# Reading an antibody interface with a DUF306 protein

The starting design is an antibody Fv that sits against the strands and neighboring loops of a DUF306 domain-containing protein from Rhodobacterales. All structures here are models, and every verdict on binding is a prediction drawn from the modeled interface, with nothing measured.

Target sequence: MCLSPLCLALSATLGACAGDETLSGHGAREGTWRLSELDGAAFEARATLGFPAPGRISGDGPCNAFNGTQGAPYPWFQAEMLLSTRRACPDLQAENAYFRALTEMTLAEVQDDILILSNTDGREMVFQREAADQP

Starting design: VH: EVQLVQSGAEVKKPGSSVKVSCKASGGSIRRDIISWVRQAPGQGLEWMGGIRVILGTANYAQKFQGRVTITADESTSTAYMELSSLRSEDTAVYYCARFEGNRGNPDIWGQGTLVTVSS VL: NFMLTQPHSVSESPGKTVTISCTRSSGSIGENSIYWYQQRPGSAPTTVIYRNDKRPSGVPDRFSGSIDSSSNSASLTISGLKTEDEADYYCQSFVLLNKIVVFGGGTKLTVL

Predicted structure:
Amino acid sequence: MCLSPLCLALSATLGACAGDETLSGHGAREGTWRLSELDGAAFEARATLGFPAPGRISGDGPCNAFNGTQGAPYPWFQAEMLLSTRRACPDLQAENAYFRALTEMTLAEVQDDILILSNTDGREMVFQREAADQP
Amino acid sequence: EVQLVQSGAEVKKPGSSVKVSCKASGGSIRRDIISWVRQAPGQGLEWMGGIRVILGTANYAQKFQGRVTITADESTSTAYMELSSLRSEDTAVYYCARFEGNRGNPDIWGQGTLVTVSS
Amino acid sequence: NFMLTQPHSVSESPGKTVTISCTRSSGSIGENSIYWYQQRPGSAPTTVIYRNDKRPSGVPDRFSGSIDSSSNSASLTISGLKTEDEADYYCQSFVLLNKIVVFGGGTKLTVL
Repeated sequence: MCLSPLCLALSATLGACAGDETLSGHGAREGTWRLSELDGAAFEARATLGFPAPGRISGDGPCNAFNGTQGAPYPWFQAEMLLSTRRACPDLQAENAYFRALTEMTLAEVQDDILILSNTDGREMVFQREAADQP
Repeated sequence: EVQLVQSGAEVKKPGSSVKVSCKASGGSIRRDIISWVRQAPGQGLEWMGGIRVILGTANYAQKFQGRVTITADESTSTAYMELSSLRSEDTAVYYCARFEGNRGNPDIWGQGTLVTVSS
Repeated sequence: NFMLTQPHSVSESPGKTVTISCTRSSGSIGENSIYWYQQRPGSAPTTVIYRNDKRPSGVPDRFSGSIDSSSNSASLTISGLKTEDEADYYCQSFVLLNKIVVFGGGTKLTVL
């Protein structure tokens, strides 16, 4: 979009090449986020979320890897087009809860190493940024 | 059954600062926003600002930007509000509150702290 | 941000019904939930309505809340009015994006 001479000129006048407006551009880009709490209860299985590029999300549920889109501007959140692998494992019920919750969240707050997703129906996910040197 | 208990009344001189505490008991406020609301004699409720305890991030009403500082200590379940450069019109009852937000729990108010600013 | 406007005072006789309005200045009243507080002299406010129309435990069912999109307002209605209902009433809402709290100016209810 911004590579053509005409696009660049229009973008310069309209500001279309502005920075990442999504959650990834507001403190969430670096590292991997691990779910620690779902609706106020500890979430024991490993479930993760990452922001590999503007508008993209990816991670691991307890059983399966996933990816999808998140194009809403911060502080809004909308996980869409989630695609996952299809492994069965003992934590599949926790994984289904994780993916369903993720698609229901509409708001995000992030500061330092804590990310909170929530919605207007009282649902809430608390993520902690994982240490960079984990094996 | 969370309760919010505030520090006691204070008498201050103009130009000084006051710091009011708000301690939660009977449950966690870790994920909550604790707000500060004041009420001058005969006046309405005025929101000053609030803090998301777990994040440590505060938002302030424009009127108080630069004069108020809201902090929290998660380990003691205590929020603080400090108002600087006090004037006589800052004489008010100061409340801390946890508003329901999007969780469906009823709002909780502290008992109020009277701050009197006089020469 | 928006403002919430309430009448300064209302009065009504015991046994009658009173309605206190809360009008939002910009944006839709339905974008954010409306809360209502009762405050008697010398006391902290207490919640009488949350999430537009819900009552906390212990609040009589003669207290009700409603939303009207056409007038962009919320209302607190108190039926079977009692002298003990004489108090100040505040509406309140949020701006979730900025975590900002907005109060109405308050309404003094007198029961004559």

Residues are numbered sequentially along each chain, not by an antibody scheme.

The heavy chain makes most of the contacts. Its Arg30 and Arg31 form salt bridges with target Glu37, and its Arg31 and Arg103 with target Glu124. Heavy Arg52 and light Lys99 both pair with target Glu109. Nearby, heavy Ile54, Leu55 and Thr57 cover a patch that includes target Gln111, Ile114 and Ile116.

Each round makes one replacement in the incumbent, the best design so far, and is compared with it.

## The heavy loops and the Glu109 patch

What does heavy N102G do in CDR-H3? Predicted affinity decreases. Heavy Asn102 rests against target Thr120 and hydrogen-bonds to the backbone of target Asn119 and Gly122, whereas the glycine variant cannot be placed reliably. Glycine removes the side chain and loosens the backbone, and either could contribute.

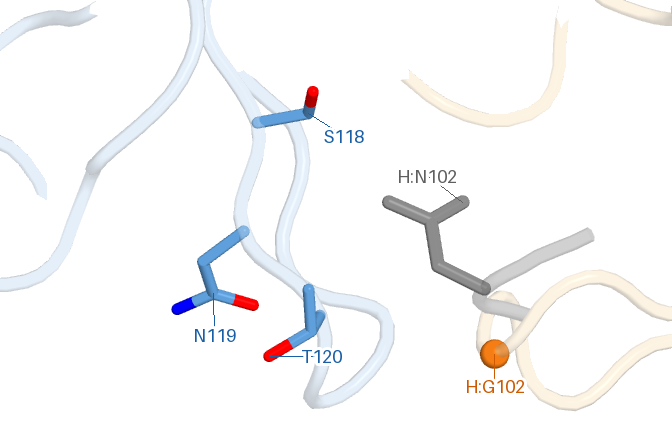
Heavy N102G, with the old side chain in gray, the new residue in orange and target Ser118, Asn119 and Thr120 in blue. Throughout, dashed lines are the polar contacts of just the one model drawn; a bond that most other predictions lack is treated as absent in the text.

How does heavy L55T fare in CDR-H2? It is expected to hurt. The leucine lies across target Glu109, Gln111, Ile114 and Ile116, and with threonine the docking becomes uncertain. A shorter, more polar side chain probably covers those isoleucines less well.

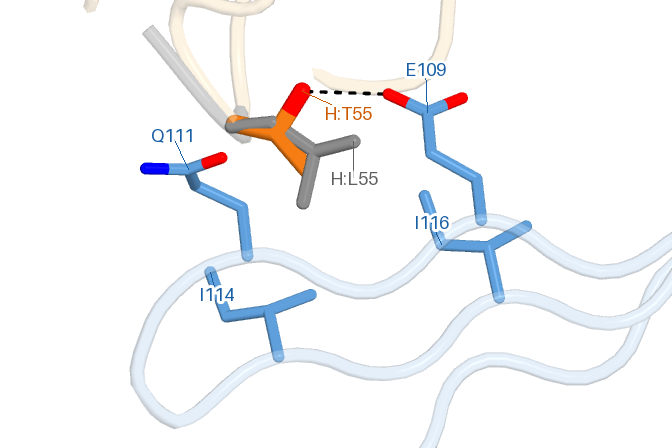
Heavy L55T beside target Glu109, Gln111, Ile114 and Ile116.

What about reversing a charge in CDR-L3 with light K99E? Computed binding goes down sharply. The lysine leans on target Glu109 and forms a salt bridge with it, while the variant finds no convincing position. Repulsion between the new glutamate and the target's is a likely cause.

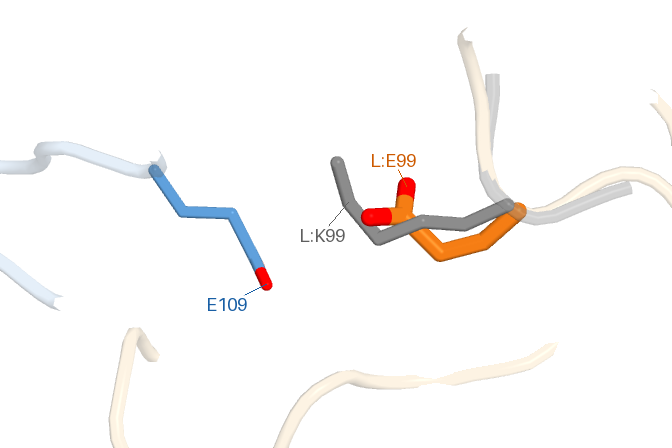
Light K99E near target Glu109, with the variant laid onto the earlier design's pose.

What if the charge is kept, as in heavy R52K? Predicted affinity falls. The arginine pairs with target Glu109, and the lysine pairs with target Glu124 instead. Positive charge alone seems insufficient here, perhaps because arginine's broad, flat tip offers hydrogen-bonding geometry that lysine cannot match.

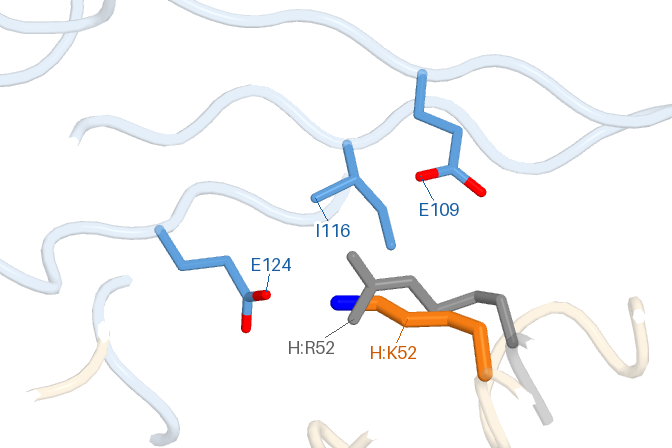
Heavy R52K with target Glu109, Ile116 and Glu124.

How does an isomer compare, in heavy L55I? It is predicted to weaken binding greatly. Leucine's fit over target Glu109, Gln111, Ile114 and Ile116 gives way to an unresolved arrangement. Isoleucine is just as greasy but, like threonine, branches next to the backbone, which suggests that shape matters at this site. The starting design remains the incumbent.

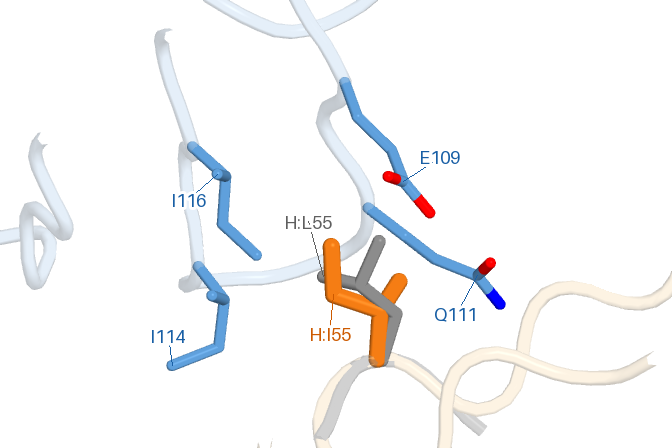
Heavy L55I among target Glu109, Gln111, Ile114 and Ile116.

## CDR-L3 and CDR-H3

What comes of trimming a side chain with light L97A? Predicted affinity increases, and this variant becomes the incumbent. The leucine has no consistent partner, but the alanine nestles against target Trp76. Light Leu96 also meets target Leu107, and heavy Arg103 settles on target Gly122, hydrogen-bonding to its backbone. The smaller residue may let CDR-L3 sit closer to this hydrophobic surface.

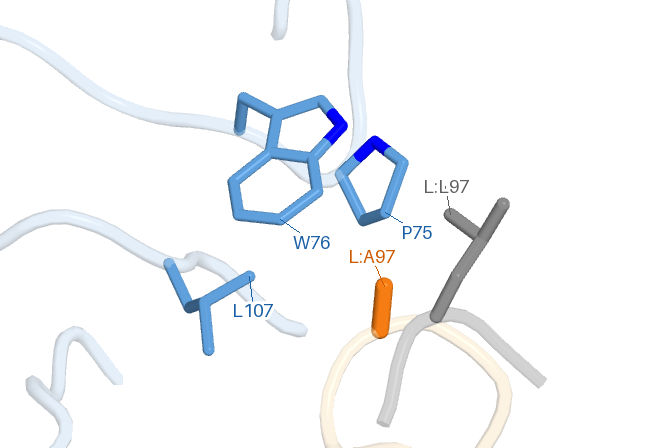
Light L97A with target Pro75, Trp76 and Leu107.

Where does an aromatic ring lead, with heavy N102Y? Computed binding is about the same, so the incumbent stays. In that design heavy Asn102 no longer holds a steady contact, and tyrosine only grazes the target from Asn119 to Gly122. Light Arg51 gains a salt bridge to target Asp121 while heavy Arg103 lets go of target Gly122, changes that may offset each other.

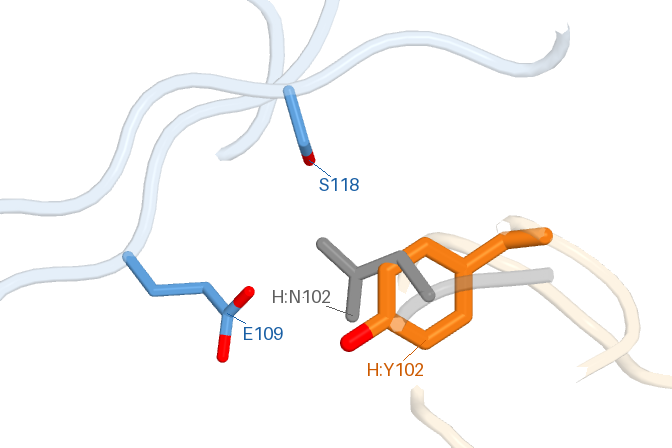
Heavy N102Y near target Glu109 and Ser118, with the old binder laid onto the new pose.

What is the effect of light K99P? Predicted affinity falls steeply. The lysine's close, charged contact with target Glu109 is removed, and no dependable complex emerges. Proline may also distort the loop, but both it and glutamate lack the positive charge, the simplest shared explanation.

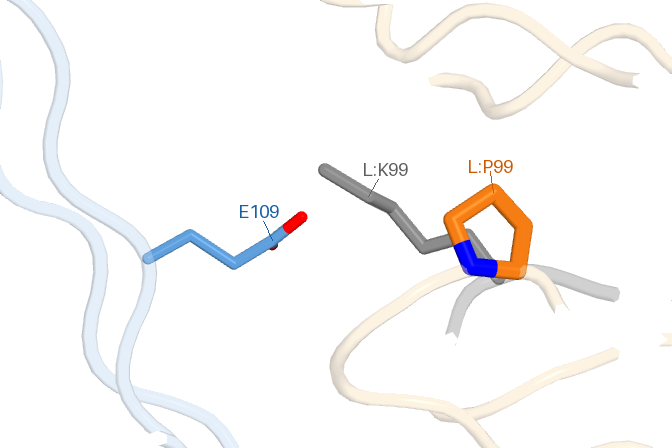
Light K99P next to target Glu109.

How does heavy N102G behave now that light Ala97 is present? It is again expected to hurt. Although the asparagine has no lasting contact to lose, the antibody shifts, with glycine just brushing target Asn119 and Thr120. Heavy Ile54 leaves target Ile114, light Leu96 leaves target Leu107, and heavy Arg103 loses its hydrogen bond to target Gly122. Since tyrosine is tolerated, glycine's flexibility looks like the trouble.

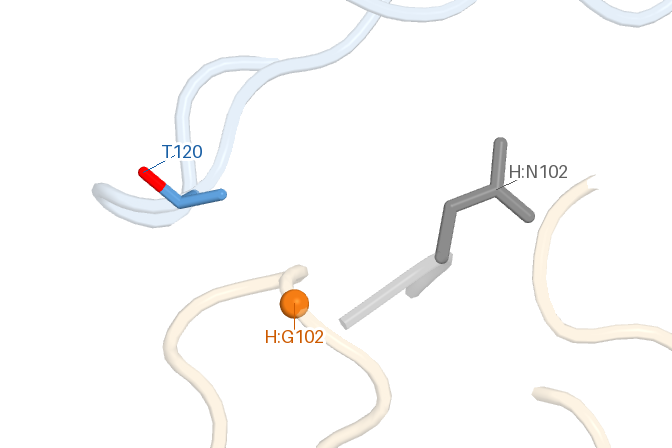
Heavy N102G near target Thr120, with the old binder laid onto the new pose.

What happens at the base of CDR-H3 with heavy F99S? Computed binding goes up, and the replacement joins light L97A in the incumbent. Neither phenylalanine nor serine keeps in touch with the target. Elsewhere, light Arg51 pairs with target Asp121 and heavy Arg31 presses against target Glu124, while heavy Arg103 releases target Gly122. Direct contacts do not explain the result, which may reflect a change in how the loop sits.

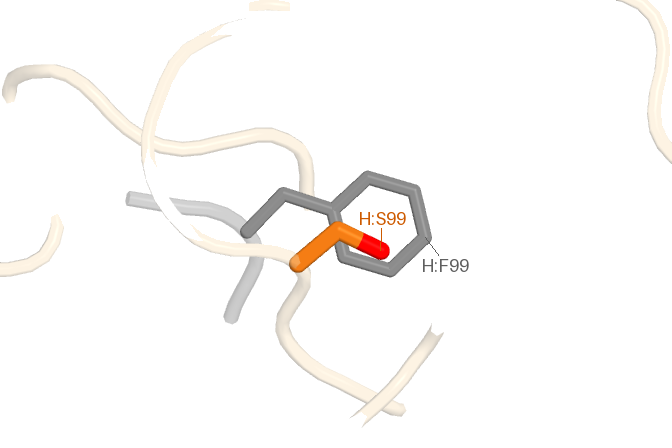
Heavy F99S, with no target residue close enough to be drawn.

## Around the target's strands and the Asp121 loop

What follows from heavy R52Y? Predicted affinity decreases markedly. In the incumbent, the arginine bridges target Glu109 and Glu124, whereas tyrosine finds no stable partner and the antibody moves. The light Arg51 salt bridge goes too, as does the packing of heavy Arg31 against target Glu124 and heavy Thr57 against target Gln111. Heavy Arg52 appears to help position the wider interface.

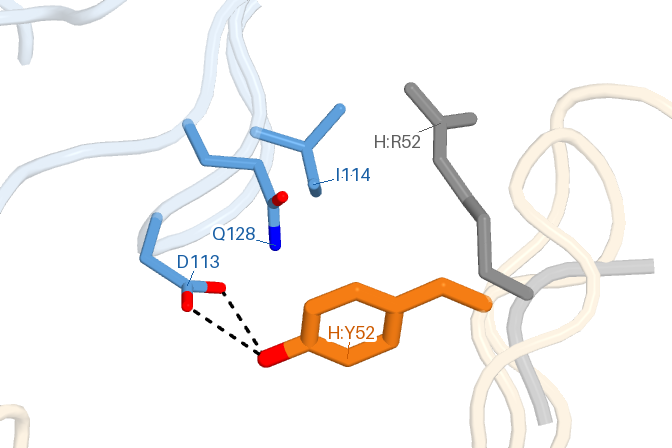
Heavy R52Y with target Asp113, Ile114 and Gln128, the old binder laid onto the new pose.

How does CDR-L3 respond to light L96P? Predicted affinity rises, and the proline is carried forward. Like the leucine, it sits against target Leu107. Heavy Asn102 gains a backbone hydrogen bond with target Glu124, while heavy Arg31 loses its packing against that glutamate. Proline restricts the backbone, so it may steady a useful loop shape while preserving the hydrophobic contact.

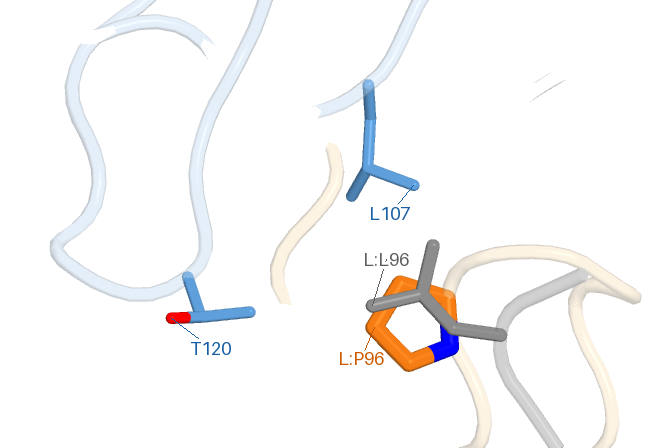
Light L96P beside target Leu107 and Thr120.

What does heavy R103T change? Computed binding holds roughly level, and the incumbent is retained. The arginine by now only skims target Asp121 and Gly122, and threonine skims just the latter. Heavy Ile54 picks up target Ile116 and Val126, and heavy Asn102 hydrogen-bonds to target Glu109, without a clear net benefit. This loosely engaged charge seems dispensable.

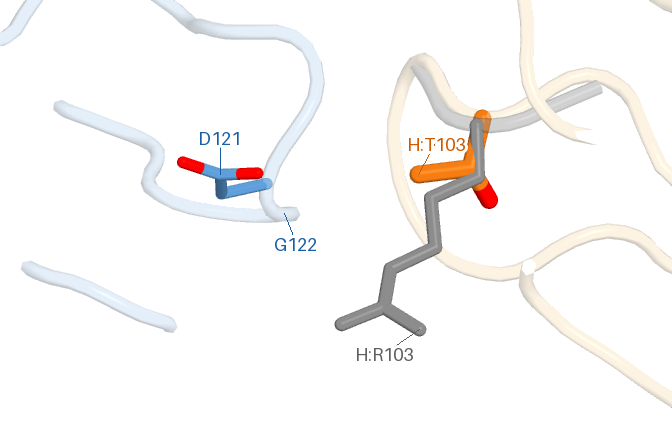
Heavy R103T with target Asp121 and Gly122.

What results from heavy R52D? It is predicted to weaken binding severely. The salt bridges to target Glu109 and Glu124 give way to a complex with no trustworthy placement. Aspartate is short and probably repelled by these acids, consistent with arginine also outranking lysine and tyrosine here.

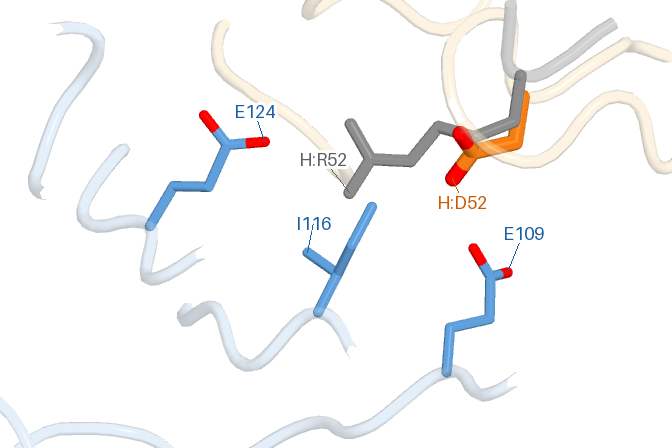
Heavy R52D with target Glu109, Ile116 and Glu124.

## The whole interface

The best design overall combines heavy F99S with light L96P+L97A. Its predicted affinity is far above that of the start, and its interface is modeled with confidence.

Final design: VH: EVQLVQSGAEVKKPGSSVKVSCKASGGSIRRDIISWVRQAPGQGLEWMGGIRVILGTANYAQKFQGRVTITADESTSTAYMELSSLRSEDTAVYYCARSEGNRGNPDIWGQGTLVTVSS VL: NFMLTQPHSVSESPGKTVTISCTRSSGSIGENSIYWYQQRPGSAPTTVIYRNDKRPSGVPDRFSGSIDSSSNSASLTISGLKTEDEADYYCQSFVPANKIVVFGGGTKLTVL

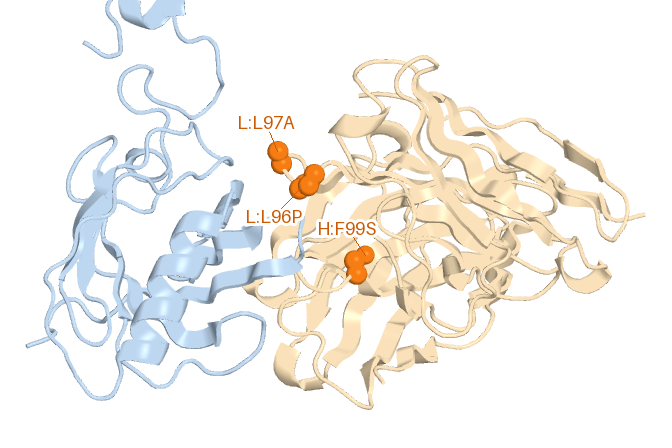
The final complex, with the target in pale blue, the binder in pale orange and the side chains that differ from the start as orange spheres.

The predictions favor a binder that meets this target's acids with well-placed positive charges. They favor arginine at heavy 52, spanning target Glu109 and Glu124, and lysine at light 99, against target Glu109. Heavy Arg30, heavy Arg31 and light Arg51 add salt bridges to target Glu37, Glu124 and Asp121 respectively, though no round tests them directly.

For the hydrophobic surfaces, the models prefer leucine at heavy 55 over target Ile114 and Ile116, proline at light 96 against target Leu107, and a small alanine at light 97 against target Trp76. Behind the contacts, serine is preferred to phenylalanine at heavy 99.

Heavy 102 tolerates tyrosine and heavy 103 tolerates threonine. The predictions argue against glycine at heavy 102, branching next to the backbone at heavy 55, and giving up the positive charge at heavy 52 or light 99.